Engineer: The target is an FAD-binding FR-type domain-containing protein from Acidimicrobiia: MADDDDLKARLLAVRKPPPAFEEVRVAEHVELTSRMLRVTLEGDVLRRIEIDQPAMSVRFVVPWPGDELELPEWNGNEFLLADGSRPALRTFTPLRHDAASGRLDLEIVRHEGGAVSNWAETAARGSAAALSGPGVGYEFPADASRLLVFGDETALPAVGQLIDMAPADLVLDIHAEVIRADARLDLGARLIDSVTWYETPSGATPGGRLADRMGELDELPGDTHVWAAGEASSVQRIRNHLFKSLGVERSRGTVRGYWKPARH

The starting nanobody, numbered sequentially along its chain, is: EVQLVESGGGLVQPGGSLTLSCAASGFTFGFLAMAWYRQAPGKKRELVALIARGGATDYMDSVKGRFTISRDNAKNSVYLQMNSLRAEDTAVYYCARYYVYGGEVDSWGQGTLVTVSS

A model of the two together, with the target as the first chain:
Amino acid sequence: MADDDDLKARLLAVRKPPPAFEEVRVAEHVELTSRMLRVTLEGDVLRRIEIDQPAMSVRFVVPWPGDELELPEWNGNEFLLADGSRPALRTFTPLRHDAASGRLDLEIVRHEGGAVSNWAETAARGSAAALSGPGVGYEFPADASRLLVFGDETALPAVGQLIDMAPADLVLDIHAEVIRADARLDLGARLIDSVTWYETPSGATPGGRLADRMGELDELPGDTHVWAAGEASSVQRIRNHLFKSLGVERSRGTVRGYWKPARH
Amino acid sequence: EVQLVESGGGLVQPGGSLTLSCAASGFTFGFLAMAWYRQAPGKKRELVALIARGGATDYMDSVKGRFTISRDNAKNSVYLQMNSLRAEDTAVYYCARYYVYGGEVDSWGQGTLVTVSS
């Protein structure tokens, strides 16, 4: 009984799997802008989780069109459905969490071709979905006086949480990109903060203006840290400039890909 | 169930001081911003002071320098220290649970009356 499979099982037991998916249901569905939907979820799991950092994440699964909800399972590497196919899964910033009522909001960017965004367009009260998480959020650095923030539409909820939870003396310099002006949201910026809005050029993938702005920097002041999130290729350009071109220490930057455009 | 209960209101002379308290229950207090609003007779309810989850504060212009908002997360309480009170500060004061992102009030207390009069 002590063979290679037994050793492998012990090694896997040392690495913690992500939380299992648990069912939730839609309580409310609201259009915030032409580009953003808010979905309020309810469920017992939401009474047990804790959202205590900015930019935490939850995995969110919806049924594929025409299917009933199926909770995917962790196979050691990724979450899969019983037939081995991939679920309709995206990661979101958990907003407005209320453990007492078992409620949580997600804000979902409206764009065509996304399984979760398409589902959100027609989701009704009682529609079934599933959540896993939360994942670890952002910890504000003790040694910074300034945080340089880059976010596209998918990151605006996380940027709002950065503002709400930032220490009173940490200045946020925020660069936000939306595809058009009516997609701008009230981020709740403080008097000491600055917000610069960018619009995505017609036909371009979002995030290029943010990457261009980062690329214009010749140095990063020693008291400044960077937080960036959004489209994967644009944030990769930000990551490369920050850590390779400028040579900034990895501890001074958090750069996350939130989404990729659909292929084809 | 979210409950917000204000206390500490009363009659005070101009130039006097008063501390309002708000006890919160039914949610995780440290994960939301809190605010004080007030409503004078015949007027709209207005934001007086805000304290964000990270401790940043903001005040309406007419009370800046005179009022101080603070919070004690261990006691699930928010306070409004009001100094140098004026007759125009007479109002019902409301504690509120506040979402900084989007600028919305989630829930209100029932209010406590402050009267500033000779």
């Amino acid at each position: 009984m002590a063979d290679d499979d037994d050793l492998k099982a012990r090694l896997l037991a040392v690495r913690k799997p992500p939380p299992a998916f648990e069912e939730v249901r839609v309580a409310e569905h609201v259009e915030l802008t032409s580009r953003m939907l808010r979905v309020t979820l309810e469920g017992d799991v939401l009474r047990r989780i804790e959202i205590d950092q900015p930019a935490m994440s939850v995995r969110f699964v919806v049924p594929w069109p025409g299917d009933e909800l199926e909770l995917p399972e962790w196979n050691g590497n990724e979450f899969l459905l019983a037939d081995g196919s991939r679920p309709a899964l995206r990661t979101f910033t958990p907003l407005r969490h209320d453990a007492a009522s078992g409620r949580l909001d997600l804000e979902i960017v409206r764009h065509e071709g996304g399984a979760v965004s398409n589902w959100a367009e027609t989701a009704a009260r009682g529609s079934a979905a599933a959540l896993s998480g939360p994942g670890v959020g952002y910890e504000f650095p003790a040694d910074a006086s300034r945080l340089l923030v880059f976010g596209d539409e998918t990151a605006l909820p996380a940027v709002g949480q950065l503002i709400d939870m930032a220490p009173a003396d940490l200045v946020l310099d925020i660069h936000a990109e939306v595809i058009r002006a009516d997609a701008r949201l009230d981020l709740g910026a403080r008097l000491i903060d600055s917000v610069t809005w960018y619009e995505t050029p017609s036909g371009a993938t979002p995030g290029g203006r943010l990457a261009d702005r980062m690329g214009e920097l010749d140095e990063l002041p020693g008291d400044t840290h960077v937080w960036a999130a959004g489209e994967a290729s644009s944030v990769q350009r930000i990551r490369n400039h920050l850590f390779k071109s400028l040579g900034v220490e990895r501890s001074r930057g958090t750069v996350r890909g939130y989404w990729k455009p659909a292929r084809h | 169930e979210v409950q917000l209960v204000e206390s500490g209101g009363g009659l005070v002379q101009p130039g006097g001081s008063l501390t309002l308290s708000c006890a919160a229950s039914g949610f995780t207090f440290g994960f939301l911003a809190m605010a004080w609003y007030r409503q004078a007779p015949g007027k709209k309810r207005e934001l007086v002071a805000l304290i964000a989850r990270g401790g940043a504060t903001d005040y309406m212009d007419s009370v800046k320098g005179r009022f101080t908002i603070s919070r004690d997360n261990a006691k699930n309480s928010v306070y409004l220290q009001m100094n140098s009170l004026r007759a125009e500060d007479t109002a019902v004061y409301y504690c509120a649970r506040y979402y900084v992102y989007g600028g919305e009030v989630d829930s209100w207390g029932q209010g406590t009356l402050v009267t500033v009069s000779s």

Analyst: Every structure and outcome here is predicted rather than measured.

Engineer: What does Arg53Lys do in the binder's CDR2? Arg53 hydrogen-bonds through its backbone to target Asp164 and rests against Met165.

Analyst: The mutant comes out far behind in the prediction, with no reliable binding pose. Lysine keeps the charge, so positive charge alone is apparently not enough here.

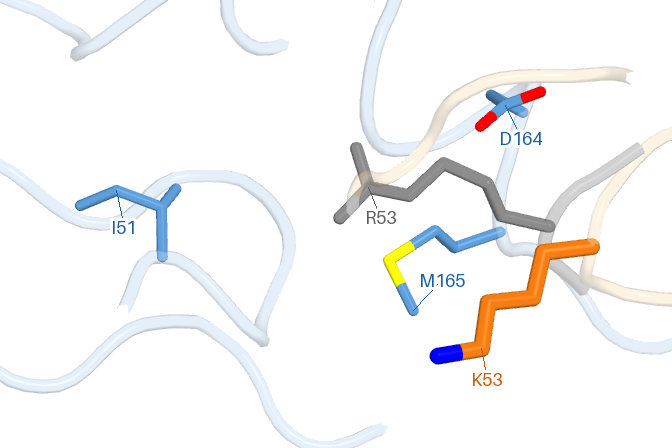
Arg53Lys near target Asp164 and Met165, with the old side chain gray, the new one orange and target residues blue. Here and below, any dashes link polar atoms that lie close in one sampled model; some don't hold up in repeat predictions, and the text doesn't count them.

Engineer: And Ala52Arg+Arg53Tyr? Like its neighbor, binder Ala52 lies against target Asp164.

Analyst: The calculation puts it about level with the start, which remains the template. Arg52 hydrogen-bonds to the target's Gly188 backbone and touches Arg190, while Tyr53 keeps only the Met165 contact. The gains may offset the lost Asp164 bonds.

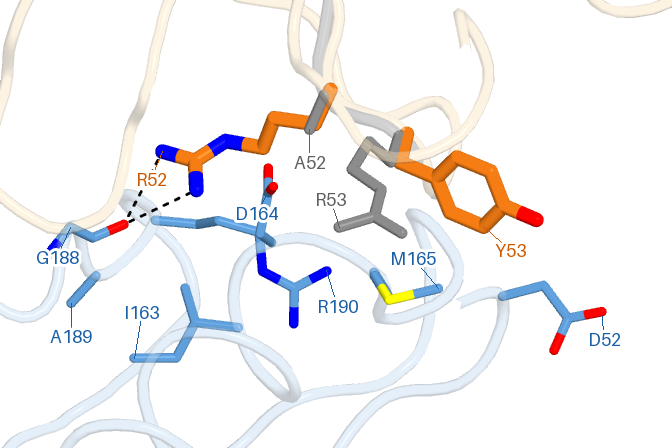
Ala52Arg+Arg53Tyr with target Asp164, Met165, Gly188 and Arg190.

Engineer: What about Tyr99Arg+Tyr101Trp in CDR3? Tyr99 leans on target Arg96. Tyr101 hydrogen-bonds to target Glu107 amid Leu156, Pro157, Gly160, Leu185 and Leu187.

Analyst: That pair is strongly disfavored by the calculation, and no dependable pose emerges. Arginine might repel Arg96, or tryptophan might suit the pocket less well, but their effects cannot be separated.

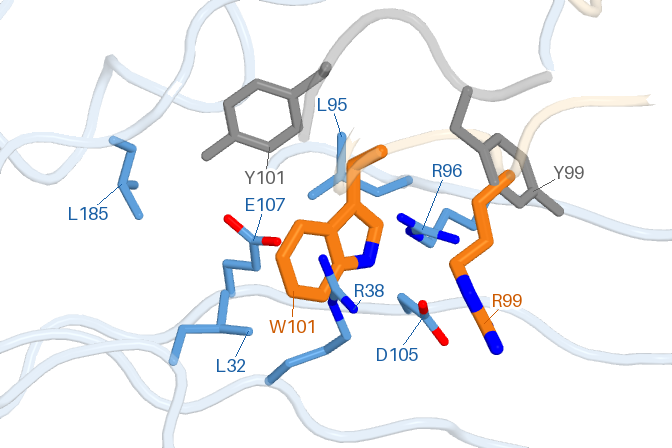
Tyr99Arg+Tyr101Trp laid onto the template's pose, near target Arg96, Glu107 and Leu185.

Engineer: In CDR1, Phe31 sits against target Ile51. How does Phe31Lys fare?

Analyst: It comes out ahead in the prediction and becomes the template. Lys31 only grazes target Glu50, Ile51 and Asp52. A positive side chain probably suits that acidic loop better than an aromatic ring does.

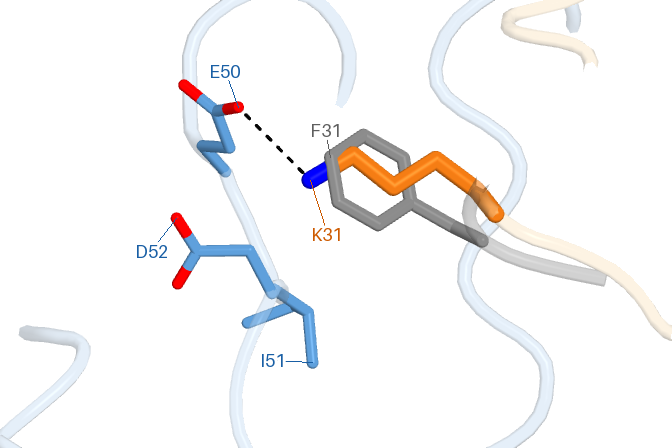
Phe31Lys beside target Glu50, Ile51 and Asp52.

Engineer: What happens with Arg53Gln+Gly103Glu? Arg53 holds target Asp164, and Gly103 in CDR3 just brushes target Asp186.

Analyst: The prediction puts this mutant far behind and cannot place it with confidence. Losing the arginine may hurt, as may bringing an acid near Asp186 or giving up glycine's flexibility.

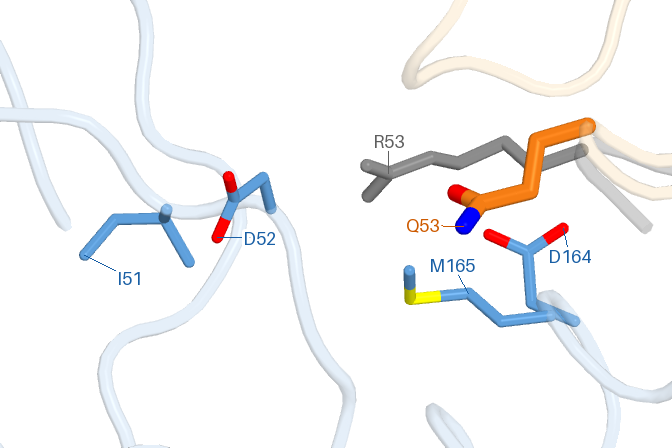
Arg53Gln overlaid on the template's pose, with target Asp164 and Met165.

Engineer: And Ala33Tyr+Val100Lys? Ala33 in CDR1 scarcely reaches target Asp164, while Val100 in CDR3 contacts both Asp164 and Gly188.

Analyst: The calculation heavily disfavors it. Tyr33 still hardly meets the target, and Lys100 hydrogen-bonds to the Gly188 backbone but leaves Asp164. Binder Ala52 loses its Asp164 contact too, and Arg53 its hydrogen bonds there. That loosening of CDR2 is a likely cause, though either swap could be responsible.

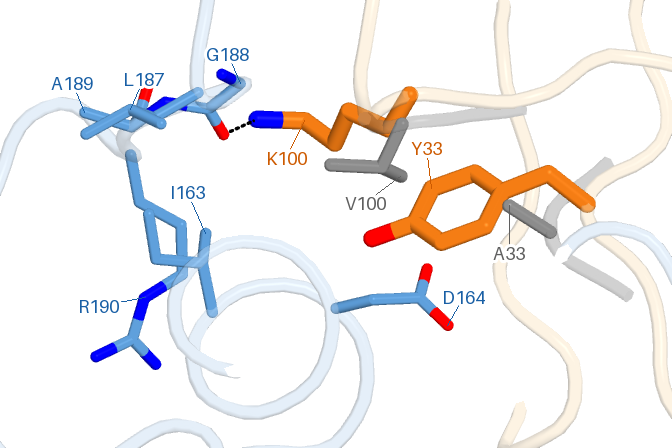
Ala33Tyr+Val100Lys with target Asp164 and Gly188.

Engineer: What of Ala56Asp+Gly102Lys? Ala56 in CDR2 touches target Ala168 and Arg190, and Gly102 in CDR3 shares a backbone hydrogen bond with target Asp186.

Analyst: It lands far behind in the prediction, without a trustworthy pose. Aspartate may be costly to bury beside Ala168, or the CDR3 turn may need a backbone shape that glycine adopts easily.

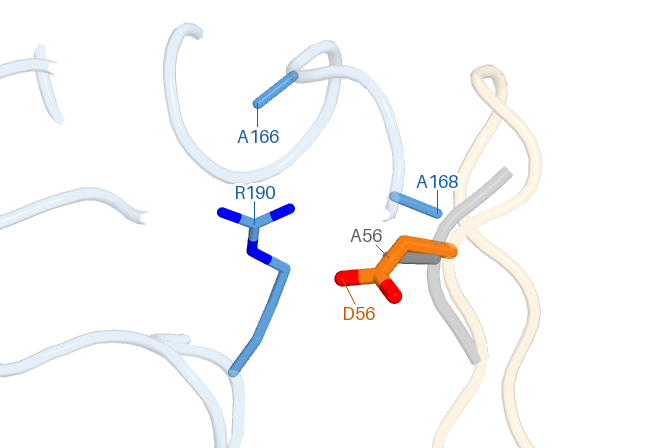
Ala56Asp superimposed on the template's pose, near target Ala168 and Arg190.

Engineer: How about Ala52Lys alone, replacing the alanine against target Asp164?

Analyst: This one is disfavored by the calculation. Lys52 reaches target Ile163, Asp164 and Arg190 and hydrogen-bonds to the Gly188 backbone, but binder Ala56 comes off target Ala168. The long side chain may gain its contacts at the expense of the loop's fit.

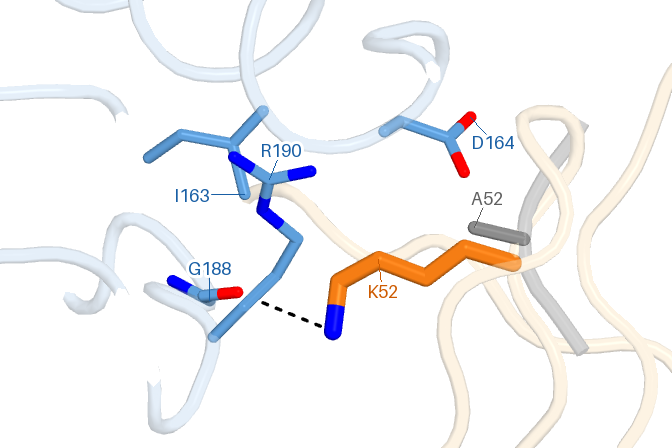
Ala52Lys among target Ile163, Asp164, Gly188 and Arg190.

Engineer: And Val100Leu, where the binder's valine meets target Asp164 and Gly188?

Analyst: The calculation favors it, so it joins Lys31 in the template. Leu100 keeps both contacts and adds target Ile163 and Leu191. Its extra reach seems to fill a hydrophobic patch without introducing a charge.

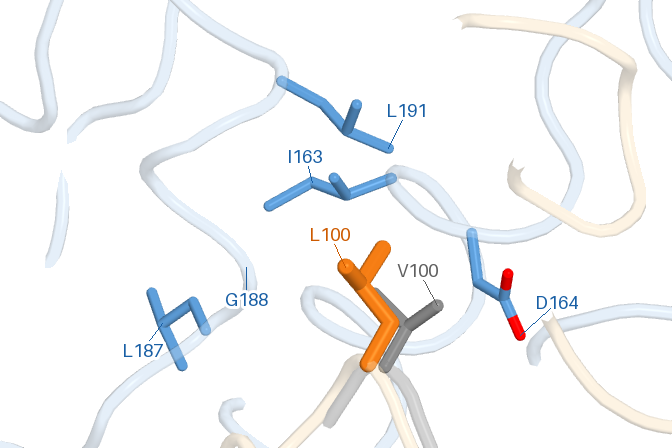
Val100Leu with target Ile163, Asp164, Gly188 and Leu191.

Engineer: What does Gly30Arg+Asp58Asn do? Gly30 in CDR1 has no consistent partner, and Asp58 in CDR2 lies against target Arg190.

Analyst: The mutant comes out ahead in the prediction, and both swaps enter the template. Arg30 forms a salt bridge with target Glu50, while Asn58 stays against Arg190 and hydrogen-bonds to its backbone. Either or both could supply the gain.

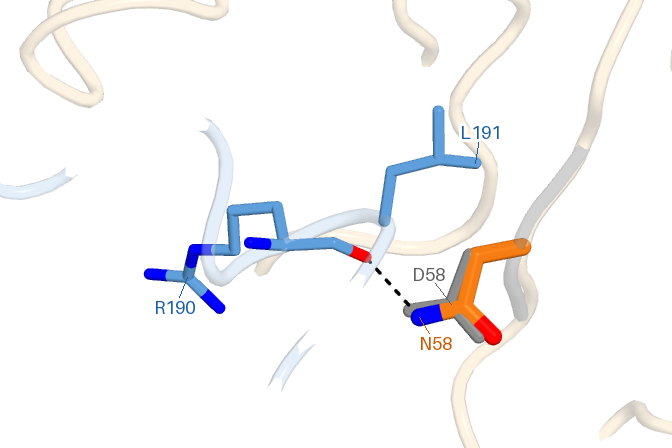
Asp58Asn beside target Arg190 and Leu191.

Engineer: Then what if Asn58Tyr replaces that asparagine on target Arg190?

Analyst: The prediction is essentially unchanged, and the template keeps Asn58. Tyr58 also touches and hydrogen-bonds to Arg190, so one polar contact plausibly substitutes for another. Binder Glu104 gains a salt bridge to target Arg38, with no evident net benefit.

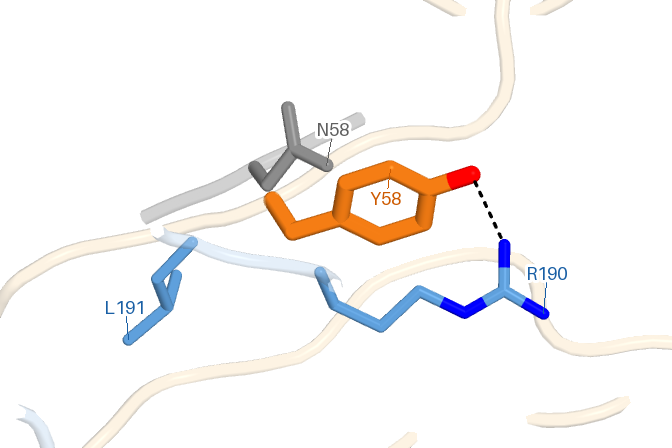
Asn58Tyr beside target Arg190 and Leu191.

Engineer: And Tyr101Trp+Glu104Asp in CDR3? Tyr101 occupies the pocket by target Glu107, now touching Leu95 too, and Glu104 pairs with target Arg96.

Analyst: It is strongly disfavored by the calculation. Trp101 keeps the Glu107 bond and trades Leu95 for Leu185, and Asp104 bridges to target Arg38 and Arg96. However, binder Ala56 loses target Ala168 and Leu191. The larger ring or the shorter acid may shift the binder enough to unseat that part of CDR2.

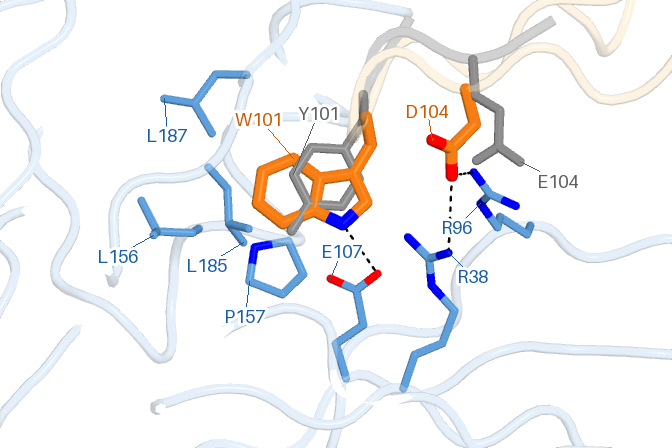
Tyr101Trp+Glu104Asp with target Arg38, Arg96, Glu107 and Leu185.

Engineer: Tyr98 in CDR3 rests on target Arg190. How does Tyr98Trp do?

Analyst: It comes out far behind in the prediction. Trp98 makes only glancing contact with Arg190, suggesting that the bulkier ring cannot lie where tyrosine does.

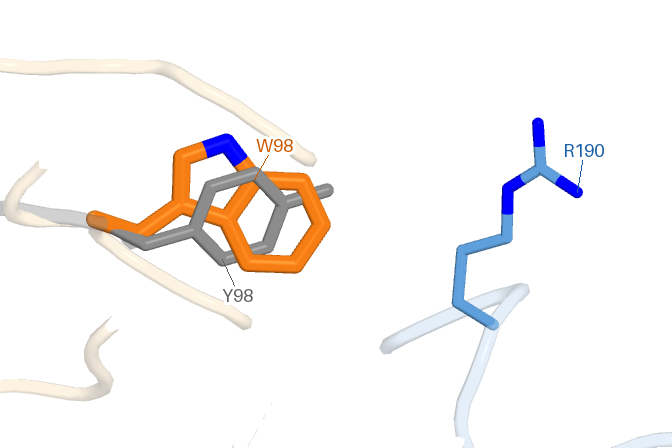
Tyr98Trp next to target Arg190.

Engineer: What about Ala56Phe? In the template, that alanine touches target Ala168 and Leu191.

Analyst: The calculation disfavors it by a wide margin. Phe56 contacts target Ile163, Ala168 and Arg190, but binder Leu47 and Leu50 lose Arg190, and Asn58 loses its bond to that residue's backbone. The ring probably crowds this cluster, and added CDR3 contacts with target Leu185 and Arg38 do not compensate.

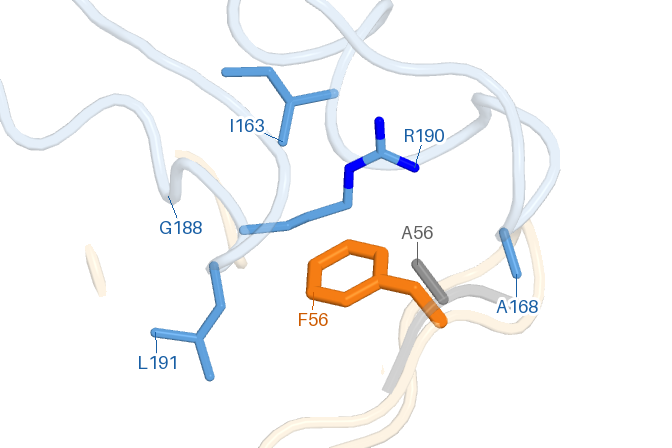
Ala56Phe among target Ile163, Ala168, Arg190 and Leu191.

Engineer: Which design stands highest overall?

Analyst: The one carrying Gly30Arg+Phe31Lys+Asp58Asn+Val100Leu comes out far ahead of the start in the prediction, with a confidently modelled interface. Its sequence is: EVQLVESGGGLVQPGGSLTLSCAASGFTFRKLAMAWYRQAPGKKRELVALIARGGATNYMDSVKGRFTISRDNAKNSVYLQMNSLRAEDTAVYYCARYYLYGGEVDSWGQGTLVTVSS

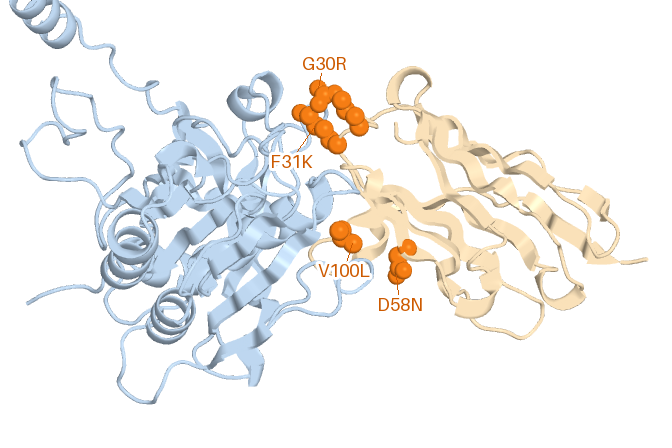
The final complex, with the target pale blue, the binder pale orange and side chains that differ from the start as orange spheres.

Engineer: So what does this target want from a binder?

Analyst: The predictions favor positive side chains at binder positions 30 and 31, both of which pair with target Glu50 in the final model. In CDR3, they favor leucine at 100 against target Ile163 and Leu191, with Tyr101 retained in the pocket by target Glu107, Gly102 on target Asp186 and Glu104 on target Arg96. In CDR2, they favor keeping Arg53 and Gly54, whose backbones bond to target Asp164, and small residues at 52 and 56. Target Arg190 is best surrounded by binder Leu47, Leu50, Tyr98 and a hydrogen-bonding asparagine or tyrosine at 58.

The swaps to avoid are lysine at 52 or 53, phenylalanine at 56 and tryptophan at 98. Tryptophan at 101 and new charges at 56, 99, 100, 102 or 103 are also suspect, though they appear only in paired swaps. Across the series, the calculation tends to disfavor new contacts that cost CDR2 its existing ones.